Client: The target is the aerobactin siderophore biosynthesis IucA/IucC-like C-terminal domain-containing protein from Paenisporosarcina: MKDSLKQLSVFVDDDRQTVMTLGEAHTAHGINRILQTVRDITDAPTDAVAASVFFRRIGFLLAAQFNTIAVHKQVFAGPLNHIGIIQDDYTIKFTVPSEGYIKVQDEEQALRFILDTYGHPLVEFFSQHAKIPKLILWENIWGYVIWVYSQLIQDDITAASTNLEFLLLESTWKPQMRRSPFKQFLQNQSALDAMKDYKRVTCCLLKEMPNTNRCSYCPHAD

The starting minibinder is: MTTPEKVKKLVKEYKGLTTEKEIAIFLDANDVRILRLVNFLEEYKEVSEEDKRIAREMKERYLS

A model of the two together, with the target as the first chain:
């Protein structure tokens, strides 16, 4: 499990100095500090662009959780305050304590737990503070989620299709959202077709970075 | 554009970057594309071994 998490850029019991925890980033003071850190690292011109960049890293963290449920029947059940943020050169990474992992008894309950504990609280808080639409942040997460599930489906991991279908249900996202954003982004494609030529529904705002062309998935990149 | 052409284009753009900051931004902007393209490298004889090496390097830097 530690090796599969590392391949998804999640470090278990890493002893590097943390900038803060995700719980601290989920406070009025901490969010200002983490967005400023991202702006300093990347030259992001606004909090909205910095939040977009940050949520690519959050996307890895959440996709790693979906992977461990499907493959290992384990989930990180710790609070946001146990997830460490590490600055590594010009990027952000996450560390999690190994003792926070528990055995999954009910995969649907574990999937909802990830959304309710890590997904919605972070997306809603950063969207409101940084003035960036929630759908942009959810689509930054989706890019890694669909990559993980497409690989697991190709590898004949039986749970991958079932877990993805659950995340497409409207009821899975209520009451926080009226519809599944993942269903919207999938556009009625298979997981494998969605990865064949990946394109976004929303603009990721990377075009607003200094000296940066449009991101390669931008709706207007063609 | 074929997968070998996508690899060559991505490698060419990567090689033109001169700072660690530019590299980090580029890898982040192309994240899922890098992850997918590296899975196909061994199937494509028309991609040079140097370009394959650089493509694997991009994935390793992005994930590490």
């Amino acid at each position: 499990m530690k090796d599969s998490l590392k391949q998804l850029s999640v470090f278990v019991d890493d002893d590097r100095q943390t900038v803060m925890t995700l719980g601290e980033a989920h406070t009025a003071h901490g969010i200002n500090r983490i967005l400023q850190t991202v702006r300093d690292i990347t030259d992001a011109p606004t909090d909205a662009v910095a939040a977009s960049v940050f949520f690519r890293r959050i996307g890895f963290l959440l996709a790693a959780q979906f992977n461990t449920i499907a493959v290992h029947k384990q989930v990180f059940a710790g609070p946001l305050n146990h997830i460490g943020i590490i600055q590594d050169d010009y990027t952000i990474k996450f560390t999690v304590p190994s003792e926070g992992y528990i055995k999954v008894q009910d995969e649907e309950q574990a999937l909802r737990f990830i959304l309710d504990t890590y997904g919605h609280p972070l997306v809603e808080f950063f969207s409101q503070h940084a003035k960036i639409p929630k759908l942009i942040l959810w689509e930054n997460i989706w890019g890694y989620v669909i990559w993980v599930y497409s690989q697991l489906i190709q590898d004949d991991i039986t749970a991958a299709s079932t877990n993805l279908e659950f995340l497409l249900l409207e009821s899975t996202w209520k009451p926080q959202m009226r519809r599944s954003p993942f269903k919207q982004f999938l556009q009625n494609q298979s997981a494998l077709d969605a990865m064949k030529d990946y394109k976004r529904v929303t603009c990721c705002l990377l075009k607003e970075m200094p000296n940066t062309n449009r991101c390669s998935y931008c709706p207007h990149a063609d | 554009m074929t997968t070998p052409e996508k690899v060559k284009k991505l490698v060419k753009e990567y090689k033109g970057l001169t700072t660690e900051k530019e590299i980090a931004i580029f890898l982040d902007a192309n994240d899922v594309r890098i992850l997918r393209l590296v899975n196909f490298l061994e199937e494509y004889k028309e991609v040079s071994e140097e370009d394959k090496r650089i493509a694997r390097e991009m994935k390793e830097r992005y994930l590490s």

Consultant: Every structure and binding outcome here is a computed prediction rather than a measurement.

Client: What's the verdict on changing the binder by K21R, V32W and R33D?

Consultant: Unfavourable, with weaker predicted binding. Originally, these helix 2 residues form a salt bridge with target D43, pack against target Y198 and Y217, and hydrogen-bond to target S216, respectively. The variant cannot be placed reliably, so the cause is unclear.

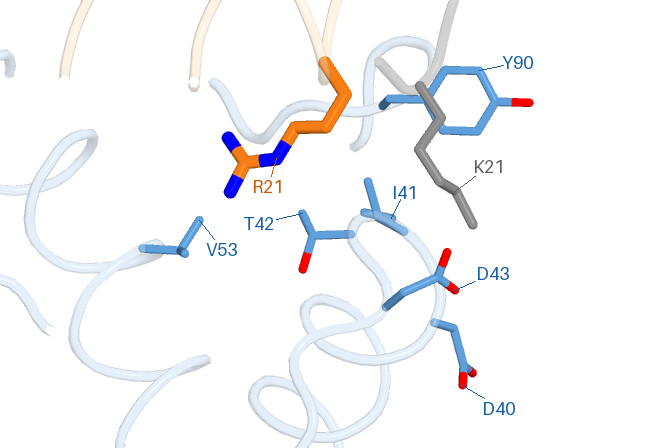
K21R is overlaid on the earlier pose near target D43 and Y90, with the old side chain gray, the new one orange and target residues blue. Dashes in these pictures mark polar contacts in a single prediction; the text follows the consensus of the predictions, so the two can differ.

Client: If we introduce T3N, should we expect improvement?

Consultant: Yes, improvement is expected. Threonine has no lasting contact from helix 1, whereas asparagine hydrogen-bonds to the backbone of target K196, probably thanks to its longer reach. This becomes the running best.

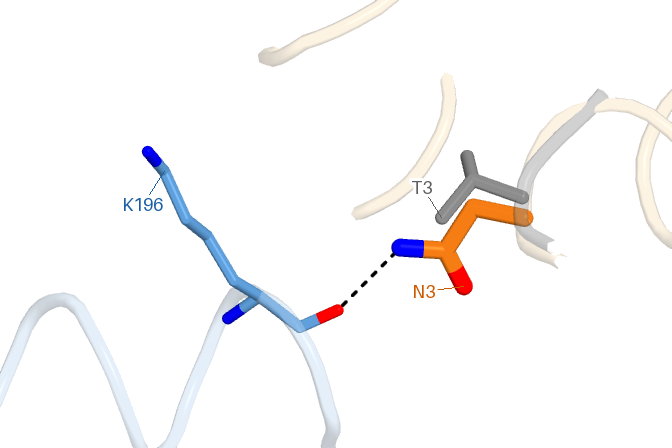
T3N is shown beside target K196, with the old binder overlaid on the new pose.

Client: Rate I25E as positive, negative or null for affinity.

Consultant: Negative, by prediction. Helix 2 trades packing against target T42 for a carboxylate near target D43, which likely repels it.

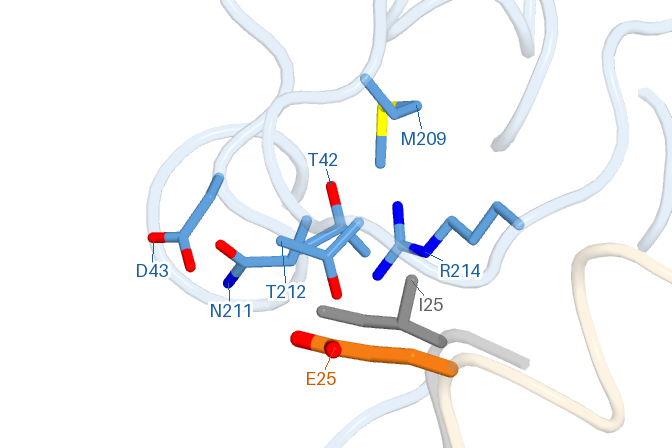
I25E is shown with target T42 and D43.

Client: What's the verdict on V32R with L63F?

Consultant: Unfavourable: modelled binding weakens. Replacing the nonpolar valine puts a positive charge near target R56 and R200. In helix 3, phenylalanine still touches target F60, but the backbone bond to target S9 goes. Either change could be responsible.

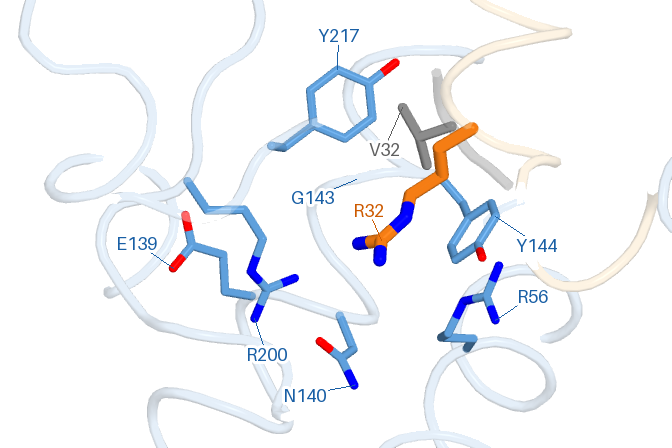
V32R is shown with target R56, Y144 and R200.

Client: Should we expect Y62I to help?

Consultant: Yes, better binding is expected, and it joins the running best. Tyrosine packs against target R57 and F60 and hydrogen-bonds to target Y144, while isoleucine only grazes F60. Those losses don't explain a gain, but binder D31 acquires a salt bridge with target R57, perhaps because the ring is gone.

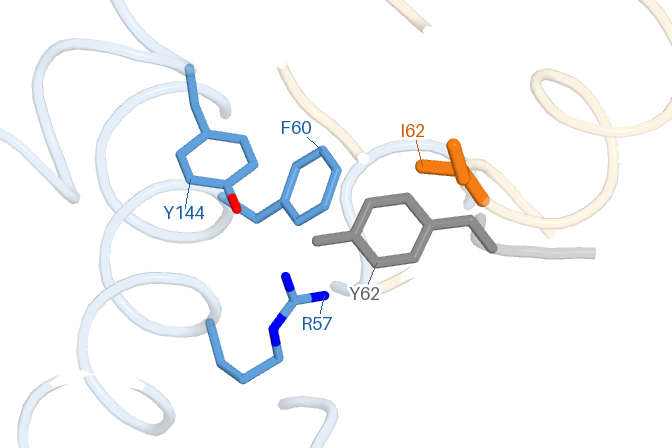
Y62I is shown with target R57, F60 and Y144.

Client: How do you rate F40I for affinity?

Consultant: Negative, in the model. The helix 2 ring rests against target L192, M195 and K196, which the shorter isoleucine apparently cannot reach. Binder N3 and E43 also lose their links to target K196.

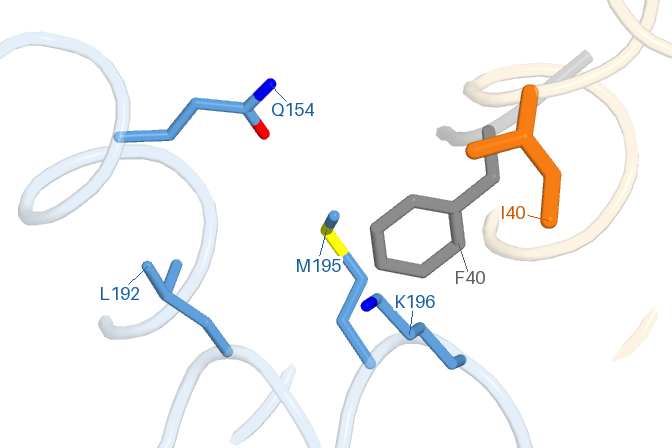
F40I is shown with target L192, M195 and K196.

Client: What's the verdict on R36H with K59E?

Consultant: Favourable: predicted binding improves, and both carry forward. Histidine keeps arginine's packing against target M195 and Y198, adds target W147, and hydrogen-bonds to the backbone of target G143. Binder position 59 has no stable contact either way, so histidine is the likelier contributor, though this round doesn't isolate it.

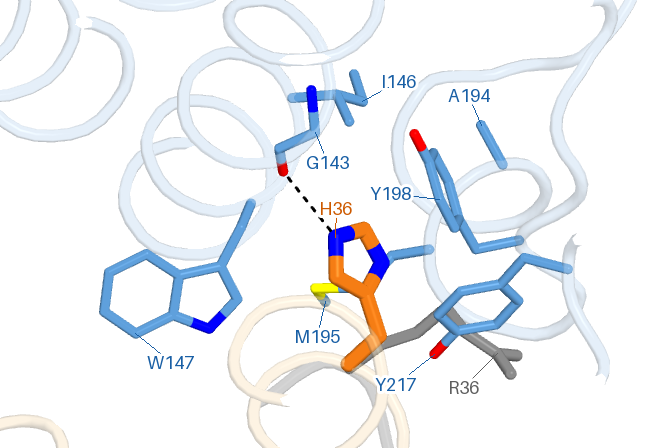
R36H is shown with target G143, W147, M195 and Y198.

Client: Would D31S improve the binder?

Consultant: No, expect no meaningful change, so it isn't kept. Serine preserves the hydrogen bond to target Y144 but loses the salt bridge to target R57. A new bridge between binder D28 and target R56 may compensate.

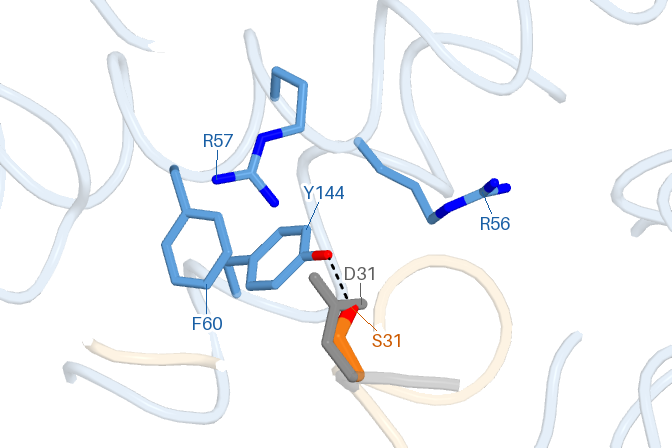
D31S is shown with target R56, R57 and Y144.

Client: Rate K9R for affinity.

Consultant: Null, by prediction, so lysine stays. It has no settled contact from helix 1, and arginine merely brushes target S216, probably too lightly to matter.

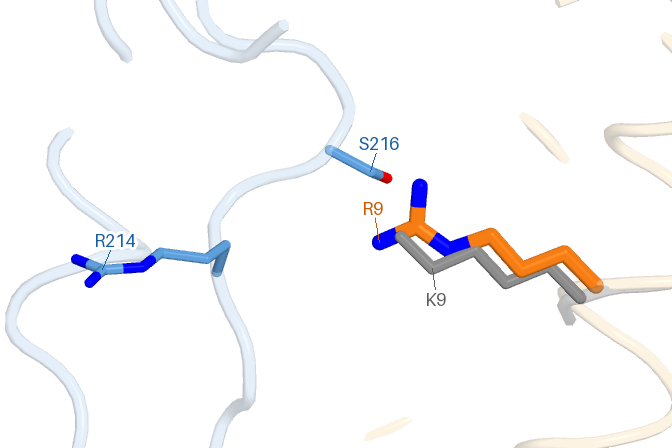
K9R is shown with target R214 and S216.

Client: What's the verdict on V32L?

Consultant: Neutral, with computed binding unchanged. Leucine still lies against target G143 and Y144, exchanging target Y198 for Y217. Gains and losses elsewhere may cancel, and valine remains.

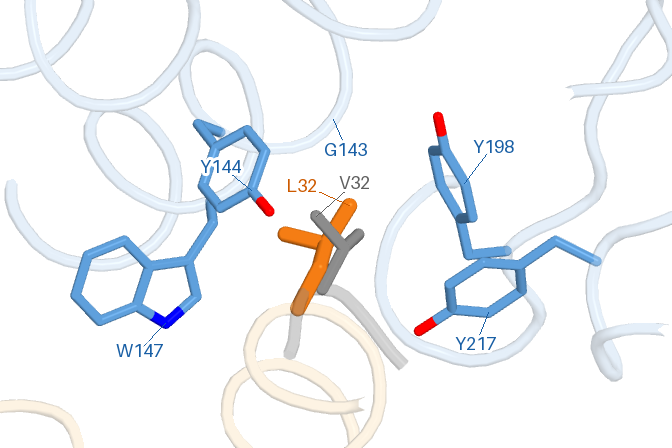
V32L is shown with target G143, Y144, Y198 and Y217.

Client: If we introduce N3Y, K21H and V32T, should binding improve?

Consultant: No, expect a decline. Tyrosine loses the hydrogen bond to target K196, and histidine loses the salt bridge to target D43. Threonine hydrogen-bonds to target Y144 but gives up valine's packing against aromatic rings. Any of these could contribute.

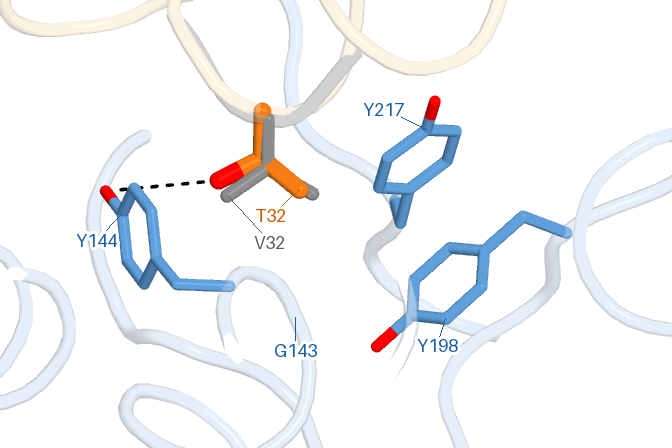
V32T is shown with target G143, Y144 and Y198.

Client: Rate A29D, H36L and F40L together.

Consultant: Null for predicted affinity, and none is kept. Aspartate adds a salt bridge to target R56. The leucines preserve most of the packing, but binder position 36 loses its bond to target G143, and position 40 loses target L192. The effects may offset each other.

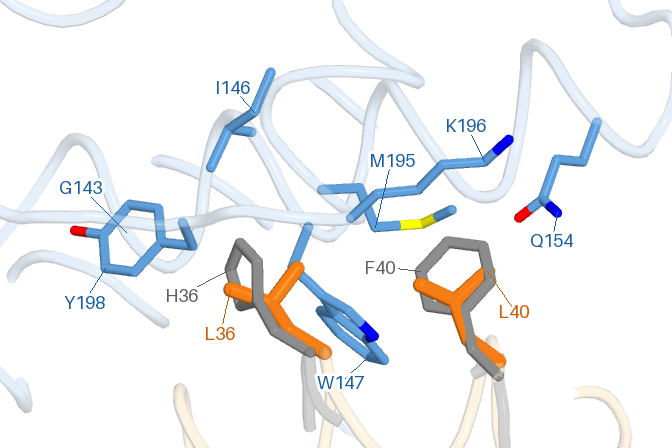
H36L and F40L are shown with target W147, M195, K196 and Y198.

Client: What's the verdict on D28E with N39F?

Consultant: Favourable: modelled binding improves, and both enter the running best. Glutamate keeps aspartate's polar contacts and adds packing against target V53 and R57. Phenylalanine trades a hydrogen bond to target Q151 for broad contact with target S150, Q151, Q154, L192 and M195. Both larger side chains plausibly bury more surface, but their shares can't be separated.

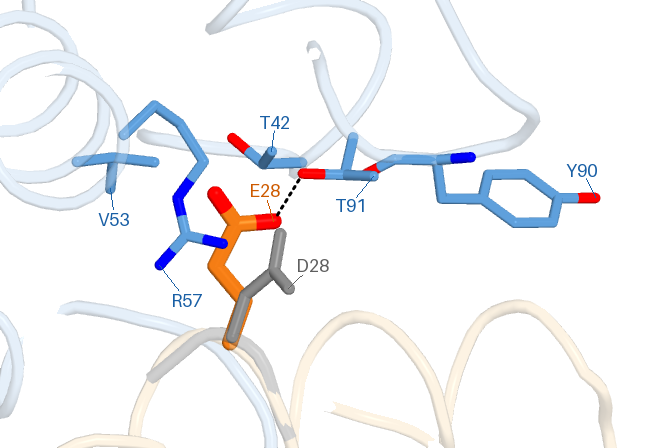
D28E is shown with target V53, R57 and T91.

Client: Should we expect a gain from V32A?

Consultant: No, expect about the same binding, so valine stays. Alanine loses target G143 but still touches target Y144, suggesting that a small nonpolar group suffices here.

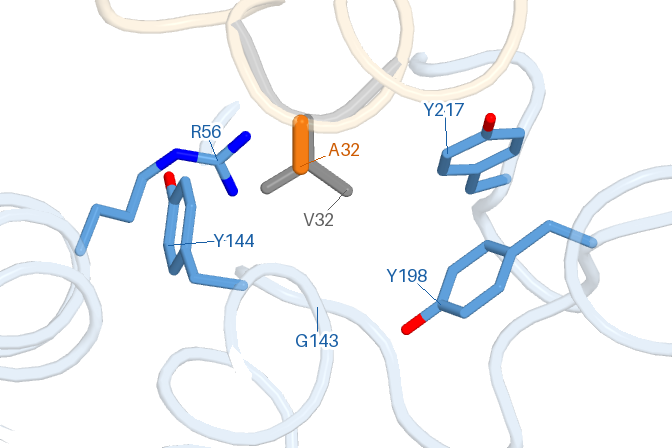
V32A is shown with target G143 and Y144.

Client: Rate D31S, R33A and E43G for affinity.

Consultant: Positive, by prediction, and all three carry forward. Serine keeps the hydrogen bond to target Y144, and alanine keeps contact with target Y217. Salt bridges disappear, from binder position 31 to target R56 and R57 and from position 43 to target K196. These contacts don't explain the gain, though new ones elsewhere, including binder K21 with the backbone of target D40, suggest the binder settles differently.

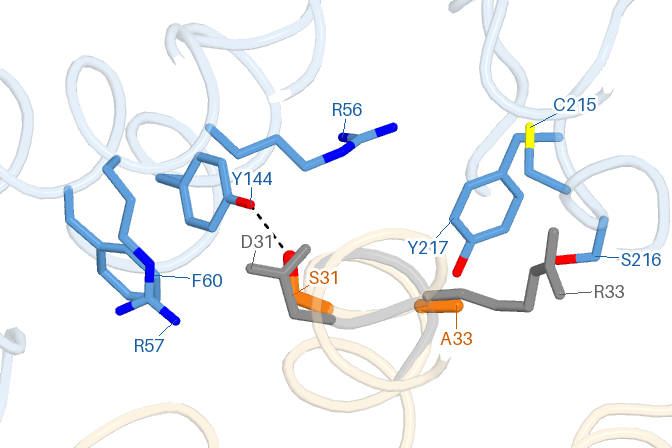
D31S and R33A are shown with target R56, R57, Y144 and Y217.

Client: What's the verdict on S31W with H36M?

Consultant: Strongly unfavourable, with far weaker predicted binding. Tryptophan replaces the hydrogen bond to target Y144 with bulk against that ring and target R56. Methionine loses the bond to target G143 and the contact with target W147. Crowding and lost hydrogen bonds are both plausible causes.

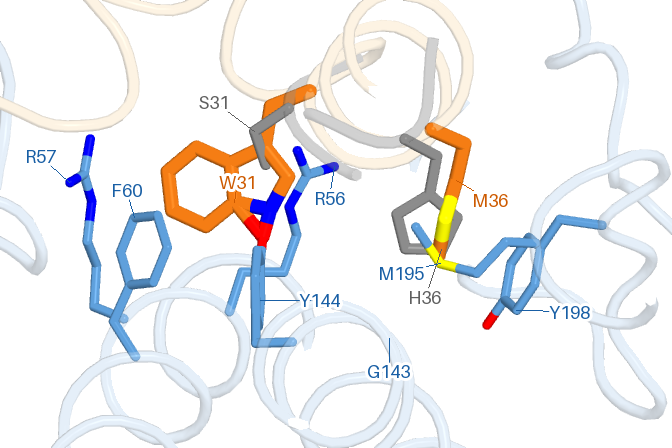
S31W and H36M are shown with target R56, G143, Y144 and M195.

Client: Would L35I improve the binder?

Consultant: No, expect no real difference, and leucine remains. Both isomers nestle against target F60, Y144 and W147, an aromatic patch that seems to accept either shape.

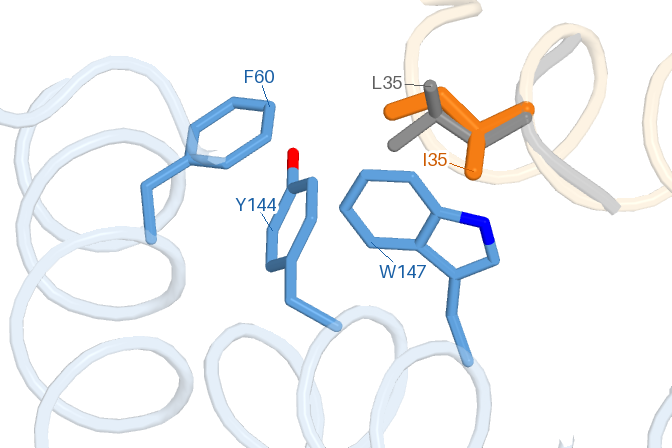
L35I is shown with target F60, Y144 and W147.

Client: Rate E20K with E28A.

Consultant: Null for computed affinity, so neither is kept. Lysine stays against target Y90 and adds a salt bridge to target D89. Alanine loses the bridge to target R57 but retains the backbone bond to target R56. One charge pair may substitute for the other.

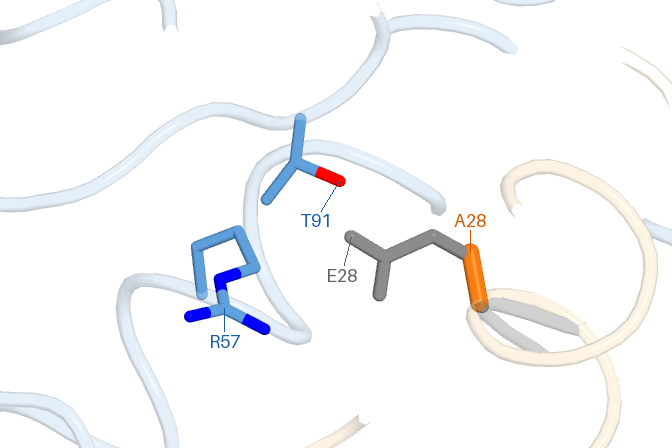
E28A is shown with target R57 and T91.

Client: Which design ranks best overall?

Consultant: The one carrying T3N, D28E, D31S, R33A, R36H, N39F, E43G, K59E and Y62I. It has a confidently modelled interface and is predicted to bind far better than the start: MTNPEKVKKLVKEYKGLTTEKEIAIFLEANSVAILHLVFFLEGYKEVSEEDKRIAREMEERILS

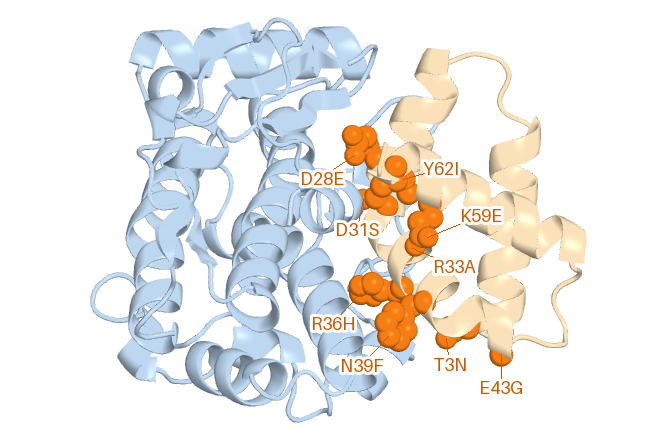
The final complex shows the target in pale blue and the binder in pale orange, with side chains that differ from the start as orange spheres.

Client: What does this target want from a binder?

Consultant: The predictions favour an interface carried by helix 2. That means a modest nonpolar residue at binder position 32, leucine or isoleucine at 35 against the aromatic patch, and phenylalanine at 40 against target L192 and M195. Histidine at 36, phenylalanine at 39, glutamate at 28 and small residues at 31 and 33 also feature, although their gains come only in combinations. Around that core, the favoured binder has asparagine at 3 reaching the target backbone, lysine at 21 facing target D43, and isoleucine rather than tyrosine at 62.

The predictions argue against an acid at binder position 25 and isoleucine at 40. With less certainty, because other changes accompany them, they also disfavour tryptophan at 31 and arginine or tryptophan at 32.